Student: The target is a YlxR family protein from a Thermoleophilaceae bacterium.

Target sequence: MGLGGGPDAIATPTRLCLGCRRPLPKSELLRLVAGDGEIAVDPAARRPGRGAYLCRRPECLGEAVRRRAFARALRAPVNIPEKTLDWIGQWQRSAYTR

Starting nanobody: QVQLVESGGGSVQAGGSLRLSCAASGYTSNILTMAWFRQAPGKGDERVAVIYPSSGDTNYADSVKGRFTISQDNAKNTVYLQMNSLKPEDTALYYCASNVRIAPYLLQYNWGQGTQVTVSS

Computed backbone of the complex, before any changes:
């Protein structure tokens, strides 16, 4: 659910997708964090530490990996466990069905 | 591509059991997860069970934990959902889904058409 605009609306915070580098509202992005040498999802944005953000475009995970963007953003290895990959794929599914 | 075909749905009285099957065909060697979802009228999708074929690990939604069991038969590329102690609230279209790794970091999500489960009092 995106935020609407109006004369008195407060601007929605944006972040860059690590893959495509487009600025998007935070509500349209998945937050990822590092923990114990692995990348984990943080969909509620509650976990402390540096965040990295991906949009729903399926190619953006691979683009971020190829550019070593996770290592820079999270100071973490690019080890992405199966559970994290599964969550990302499920989260992206609506964009991919086209 | 992976094609998914569900079967085993039907009508059952509360307290009863059903076993759903999901047959996967096509390019199945890179399946990351197989999962069962349900969609009841007026509600969004709920993932009720997931299995990771490589490790055999499973996970369940709280609403079905202890009553539903996901399992696999790798020889047939088939995943099952055993549903016990069924309640009217379990009435939904049940469909299986797969998350397939088509490149190291590129996933393709596939859905079956679903099989209806109806639980009456």
């Amino acid at each position: 659910m995106g935020l609407g605009g109006g004369p008195d609306a407060i601007a929605t915070p944006t972040r860059l997708c690590l893959g495509c580098r487009r600025p998007l509202p935070k509500s349209e992005l998945l937050r990822l964090v590092a923990g114990d040498g692995e990348i984990a999802v943080d969909p509620a944005a509650r976990r402390p530490g540096r965040g990295a953000y991906l949009c729903r475009r399926p190619e953006c995970l691979g683009e971020a990996v190829r550019r070593r963007a996770f290592a820079r953003a999270l100071r973490a290895p690019v080890n992405i466990p199966e559970k994290t990959l599964d969550w990302i794929g499920q989260w992206q599914r609506s964009a991919y069905t086209r | 591509q992976v094609q998914l075909v569900e079967s085993g749905g039907g009508s059952v009285q509360a307290g009863g059991s059903l076993r759903l099957s999901c047959a996967a065909s096509g390019y199945t060697s890179n399946i990351l997860t197989m999962a069962w979802f349900r969609q009841a009228p007026g509600k969004g999708d709920e993932r009720v069970a997931v299995i990771y074929p490589s490790s055999g690990d499973t996970n369940y939604a709280d609403s079905v934990k202890g009553r539903f069991t996901i399992s696999q038969d790798n020889a047939k590329n088939t995943v099952y959902l055993q549903m016990n102690s069924l309640k009217p609230e379990d009435t939904a279209l049940y469909y299986c889904a797969s998350n397939v790794r088509i490149a190291p970091y590129l996933l393709q999500y596939n859905w079956g058409q679903g099989t209806q489960v109806t639980v009456s009092s």

Tutor: All the structures and binding outcomes we discuss are computed predictions, not measurements.

Student: Numbering sequentially along each chain, the first trial changes the binder's serine 54 to glutamine, in CDR2. What happens?

Tutor: Predicted binding is about unchanged, so the starting design remains the incumbent, our best so far. Ser54 hydrogen-bonds to the target's Glu82, while glutamine finds no lasting partner. That bond seems to contribute little.

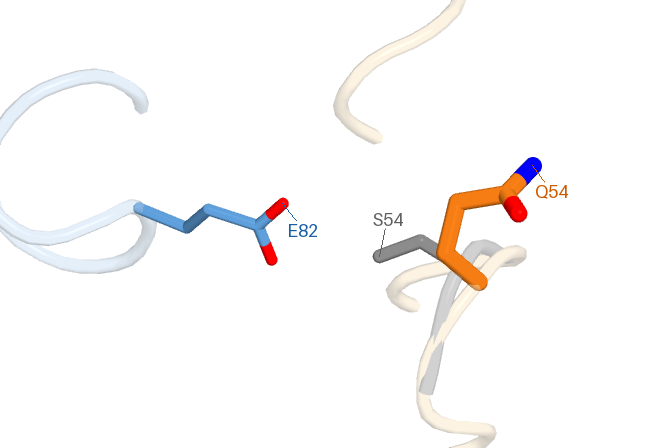
Serine 54 (gray) to glutamine (orange), with the target's Glu82 in blue. Each close-up shows one of several predicted models, with close polar atoms joined by dashes; a bond that most other predictions lack is treated as absent in the text.

Student: What about isoleucine 102 to tyrosine, in CDR3?

Tutor: That is a predicted loss. Ile102 has no stable contact with the target, and the variant cannot be placed reliably, so the contacts don't explain it.

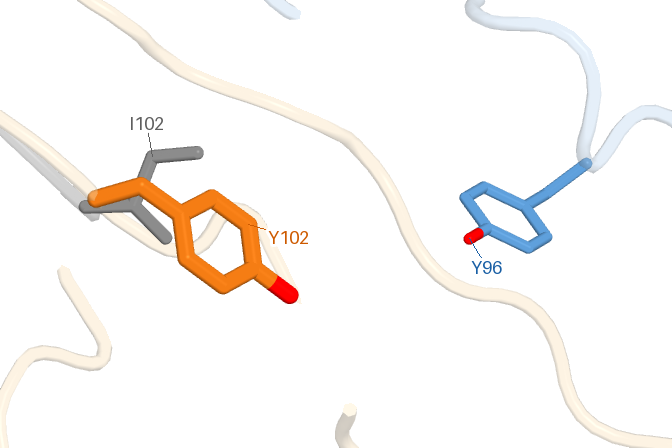
Isoleucine 102 to tyrosine, with the target's Tyr96.

Student: And leucine 107 to serine, in the same loop?

Tutor: A large predicted loss. Leu107 rests against the target's Leu85, and with serine no convincing binding arrangement emerges. A small polar side chain probably cannot replace that hydrophobic contact.

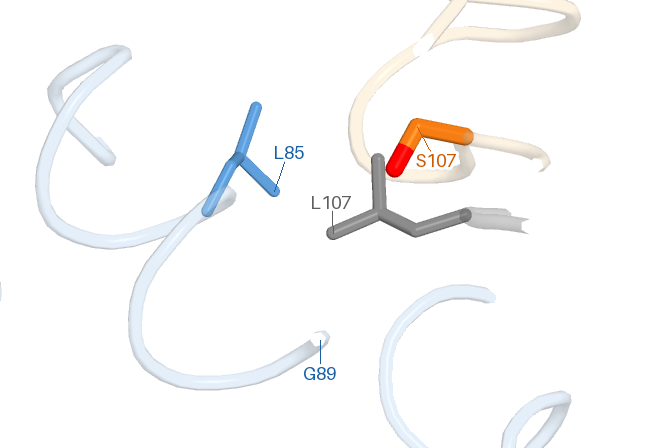
Leucine 107 to serine, with the target's Leu85 and Gly89.

Student: How does tyrosine 52 to phenylalanine fare, in CDR2?

Tutor: It brings a predicted gain and becomes the incumbent. Both rings lie against the target's Glu82, Lys83 and Asp86, on a helix. Tyrosine's hydrogen bond to Asp86 disappears, as does one from the binder's Asn99. Perhaps the ring does the useful work, and the hydroxyl's bond doesn't repay the cost of shedding water.

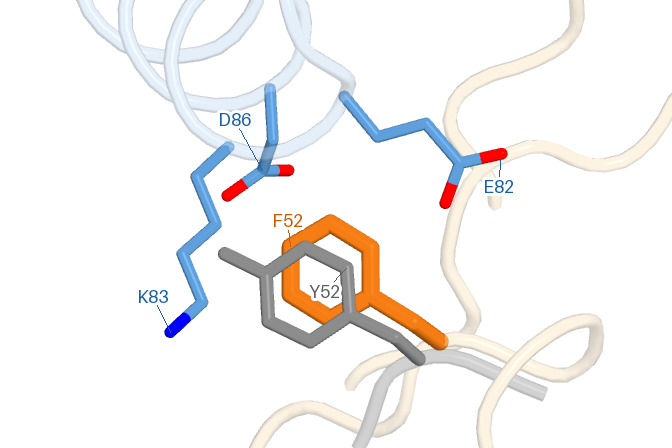
Tyrosine 52 to phenylalanine, with the target's Glu82, Lys83 and Asp86.

Student: From there, what does phenylalanine 52 to leucine do?

Tutor: The substitution gives a predicted loss. Leucine still meets the target's Glu82 and Lys83 but no longer reaches Asp86, suggesting that a broad, flat ring covers this surface better than a smaller, branched group.

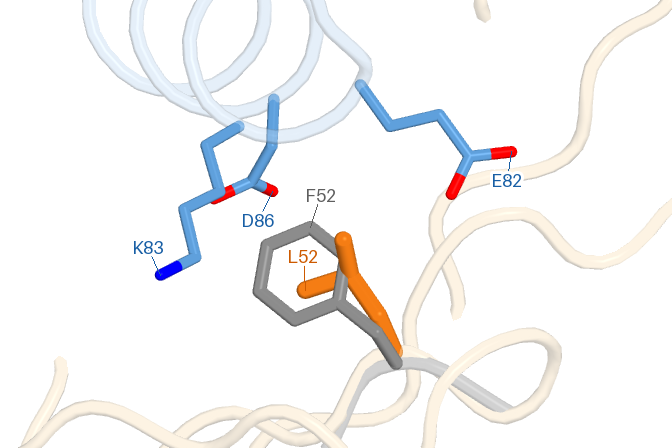
Phenylalanine 52 to leucine, with the target's Glu82, Lys83 and Asp86.

Student: What about threonine 33 to serine, in CDR1?

Tutor: The prediction holds level, and Thr33 stays. Serine keeps the hydrogen bond to the target's Asp86 but, lacking the methyl group, gives up the packing against it. New hydrogen bonds, from the binder's Ser55 to the target's Glu82 and the binder's Asn99 to Asp86, may compensate.

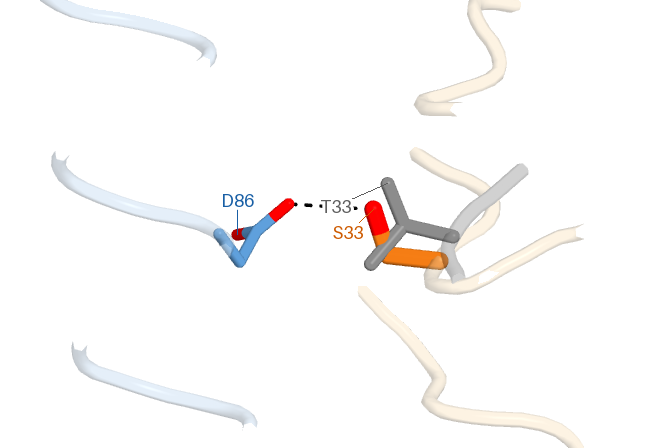
Threonine 33 to serine, with the target's Asp86.

Student: The next trial takes tyrosine 105 to asparagine, in CDR3. With what result?

Tutor: The predicted loss is large. Tyr105 covers a hydrophobic patch formed by the target's Leu61, Val65 and Ile80, and the variant has no dependable position on the target. Asparagine is probably too short and polar for that patch.

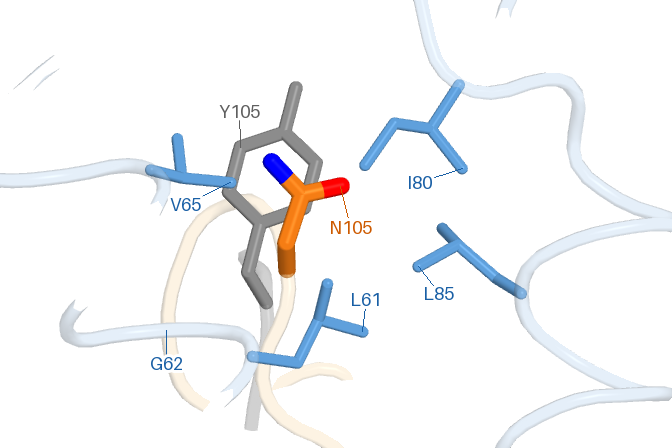
Tyrosine 105 to asparagine, with the target's Leu61, Gly62, Val65, Ile80 and Leu85.

Student: And phenylalanine 52 to arginine?

Tutor: Also a large predicted loss. Arginine might seem suited to the target's acidic Glu82 and Asp86, but the modelled complex becomes uncertain. Losing the ring's packing and bringing a positive charge near the target's Lys83 could both hurt.

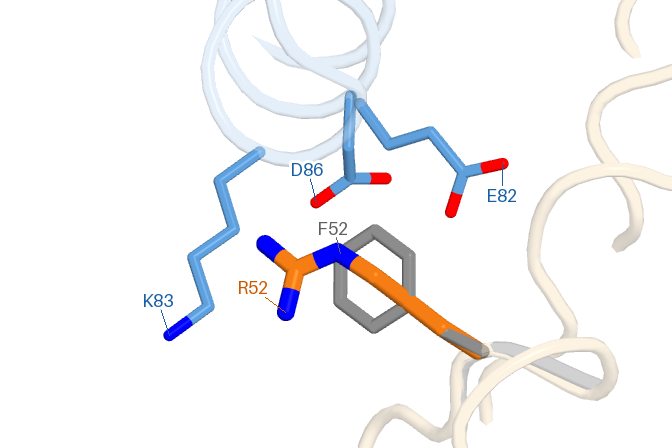
Phenylalanine 52 to arginine, overlaid on the earlier design's pose, with the target's Glu82, Lys83 and Asp86.

Student: What comes of leucine 106 to glutamate, in CDR3?

Tutor: Essentially no predicted change, so the incumbent stands. Leu106 touches the target's Pro58, whereas glutamate lies against the target's Glu59, putting like charges together. Elsewhere, the binder's Asp57 gains packing and a salt bridge with the target's Lys83, while its Thr33 loses the hydrogen bond to Asp86. These effects may cancel.

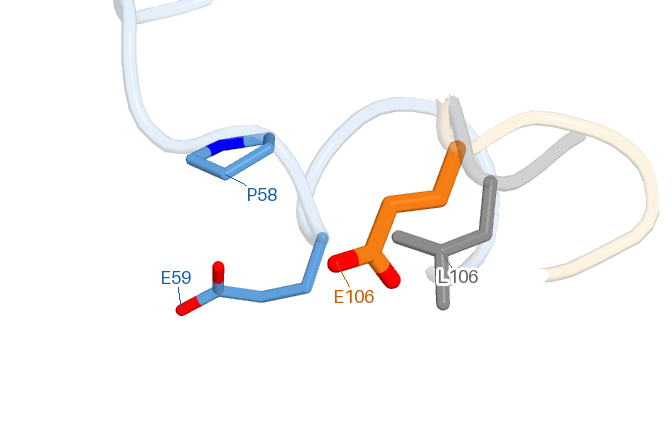
Leucine 106 to glutamate, with the target's Pro58 and Glu59.

Student: How about threonine 33 to proline?

Tutor: This trial ends in a large predicted loss. Threonine packs against and hydrogen-bonds to the target's Asp86, while the proline variant yields no trustworthy complex. Proline lacks both the hydroxyl and a backbone amide hydrogen, and its rigid ring may distort CDR1.

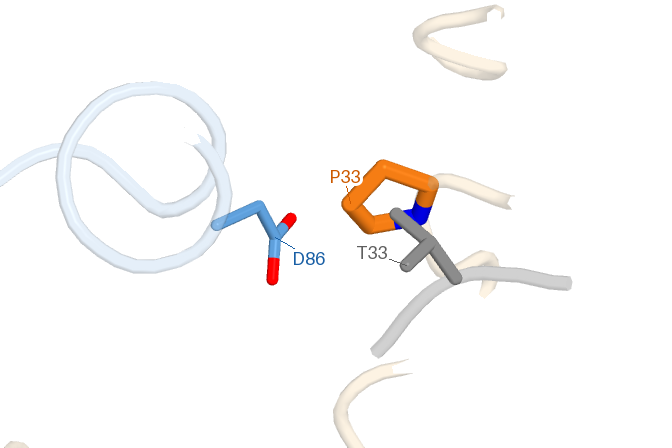
Threonine 33 to proline, with the target's Asp86.

Student: And tyrosine 109 to isoleucine, in CDR3?

Tutor: Neither gain nor loss is predicted, and tyrosine is kept. Tyr109 contacts the target's Gln90 and Arg93, and isoleucine retains only Arg93. The ring appears dispensable in this design.

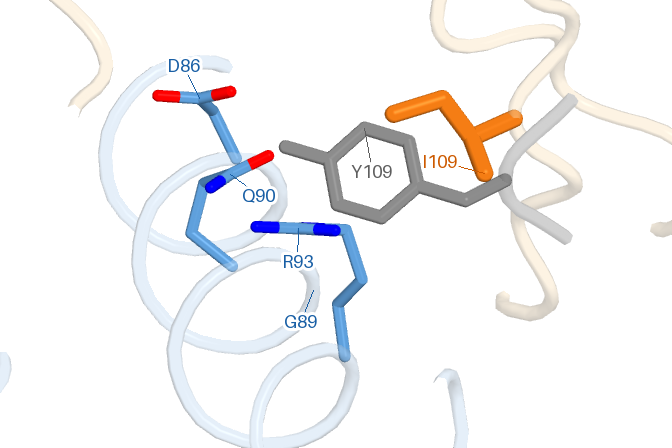
Tyrosine 109 to isoleucine, with the target's Asp86, Gly89, Gln90 and Arg93.

Student: What does leucine 106 to isoleucine do?

Tutor: It produces a predicted loss. Isoleucine leaves the target's Pro58 and only grazes Gly62. The binder's Thr33 loses its hydrogen bond to Asp86, although its Tyr95 gains one to the target's Arg98. Since glutamate is tolerated here, the trouble may be isoleucine's branching next to the backbone.

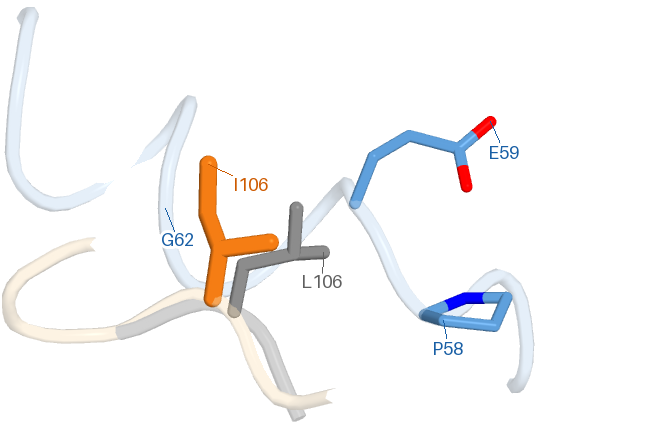
Leucine 106 to isoleucine, with the target's Pro58, Glu59 and Gly62.

Student: What about asparagine 99 to serine, in CDR3?

Tutor: A large predicted gain, so Ser99 joins Phe52 in the incumbent. Asn99 only brushes the target's Leu85, Asp86, Gly89 and Gln90, and serine makes no persistent contact. Elsewhere, the binder's Asp57 now packs against the target's Lys83 and forms a salt bridge with it. The binder's Tyr109 trades its Gln90 contact for a hydrogen bond to the backbone of Gly89, and its Thr33 loses the hydrogen bond to Asp86. The smaller residue may let the surrounding loops settle better against the helix.

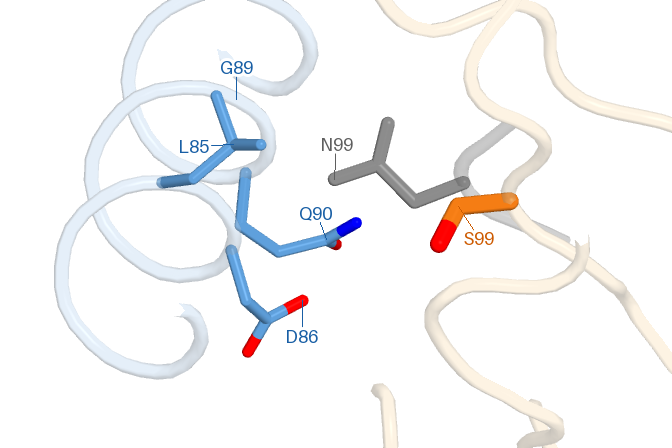
Asparagine 99 to serine, with the target's Leu85, Asp86, Gly89 and Gln90.

Student: How does leucine 107 to glutamate fare on that design?

Tutor: It suffers a large predicted loss. Leucine sits against the target's Leu85, and with glutamate the binder's placement becomes unreliable. Together with the serine result, this suggests the position needs a nonpolar side chain.

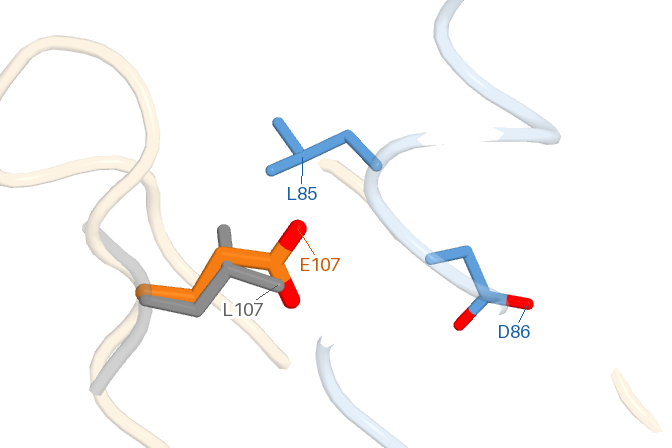
Leucine 107 to glutamate, overlaid on the earlier design's pose, with the target's Leu85 and Asp86.

Student: And tyrosine 105 to aspartate?

Tutor: Again the predicted loss is large. Aspartate still touches the target's Leu61 and Val65 and adds Gly62, but it loses Ile80. Holding a charge against hydrophobic residues is probably costly, so touching the patch is not enough.

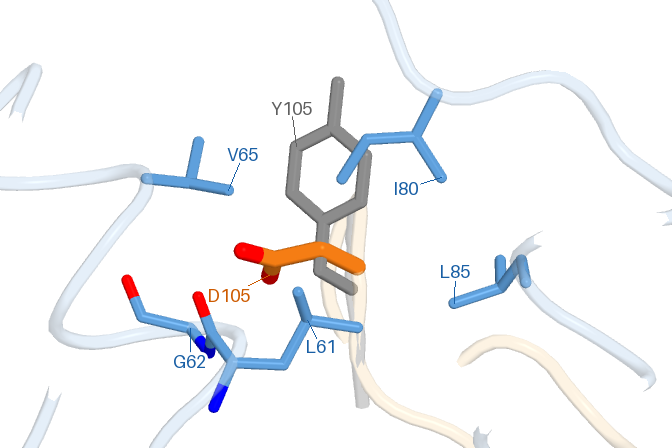
Tyrosine 105 to aspartate, with the target's Leu61, Gly62, Val65, Ile80 and Leu85.

Student: What does threonine 33 to serine do with Ser99 present?

Tutor: Here it is a predicted loss. In this incumbent Thr33 packs against the target's Asp86 without a hydrogen bond, and serine hardly reaches it. In the binder's framework, Phe37 and Arg47 lose their packing against the target's Arg93 and Gln90, respectively. The binder's Asp57 also approaches the like-charged Glu82. A new hydrogen bond from the binder's Ser55 to Glu82 and a contact from its Tyr105 to Gly62 apparently don't make up for this. A substitution that is neutral in one design can be costly in another.

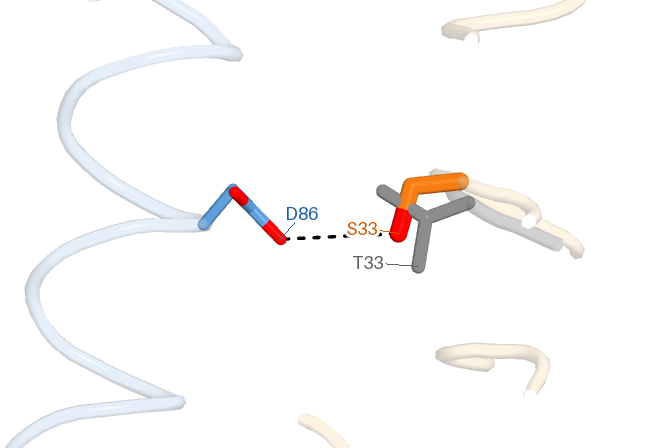
Threonine 33 to serine in the Ser99 design, with the target's Asp86.

Student: Which design is best overall?

Tutor: The one carrying tyrosine 52 to phenylalanine and asparagine 99 to serine. It shows a large predicted gain over the start, with moderate confidence in the modelled interface.

Final sequence: QVQLVESGGGSVQAGGSLRLSCAASGYTSNILTMAWFRQAPGKGDERVAVIFPSSGDTNYADSVKGRFTISQDNAKNTVYLQMNSLKPEDTALYYCASSVRIAPYLLQYNWGQGTQVTVSS

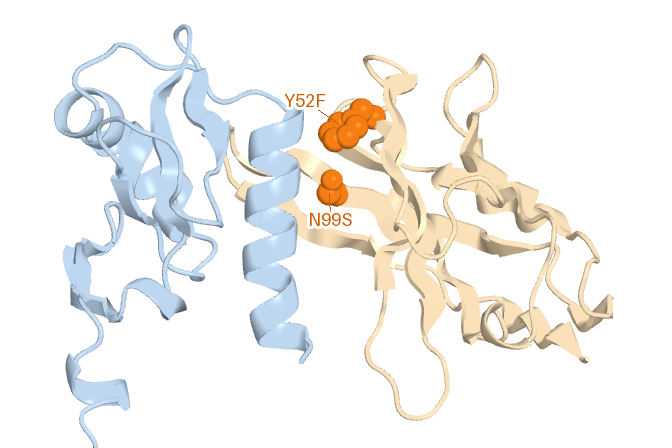
The final complex, with the target pale blue, the binder pale orange, and the substituted Phe52 and Ser99 side chains as orange spheres.

Student: So what does this target want from a binder?

Tutor: The predictions favor hydrophobic contacts from CDR3, with a large ring at 105 over the target's Leu61, Val65 and Ile80, and leucine at 107 against its Leu85. Along the target's Glu82, Lys83 and Asp86, they prefer phenylalanine at binder position 52, threonine at 33 and a small serine at 99.

The binder's Asp57, Arg47 and Asp45 form modelled salt bridges with the target's Lys83, Asp86 and Arg93, respectively, though no trial tests them directly. Binder positions 54 and 109 each tolerate the substitution tried, and 106 accepts glutamate but not isoleucine.

The predictions argue against small polar or acidic residues at 105 and 107, leucine or arginine at 52, proline at 33 and tyrosine at 102. They also caution against keeping hydrogen bonds for their own sake, since both predicted gains give up hydrogen bonding to the target's Asp86.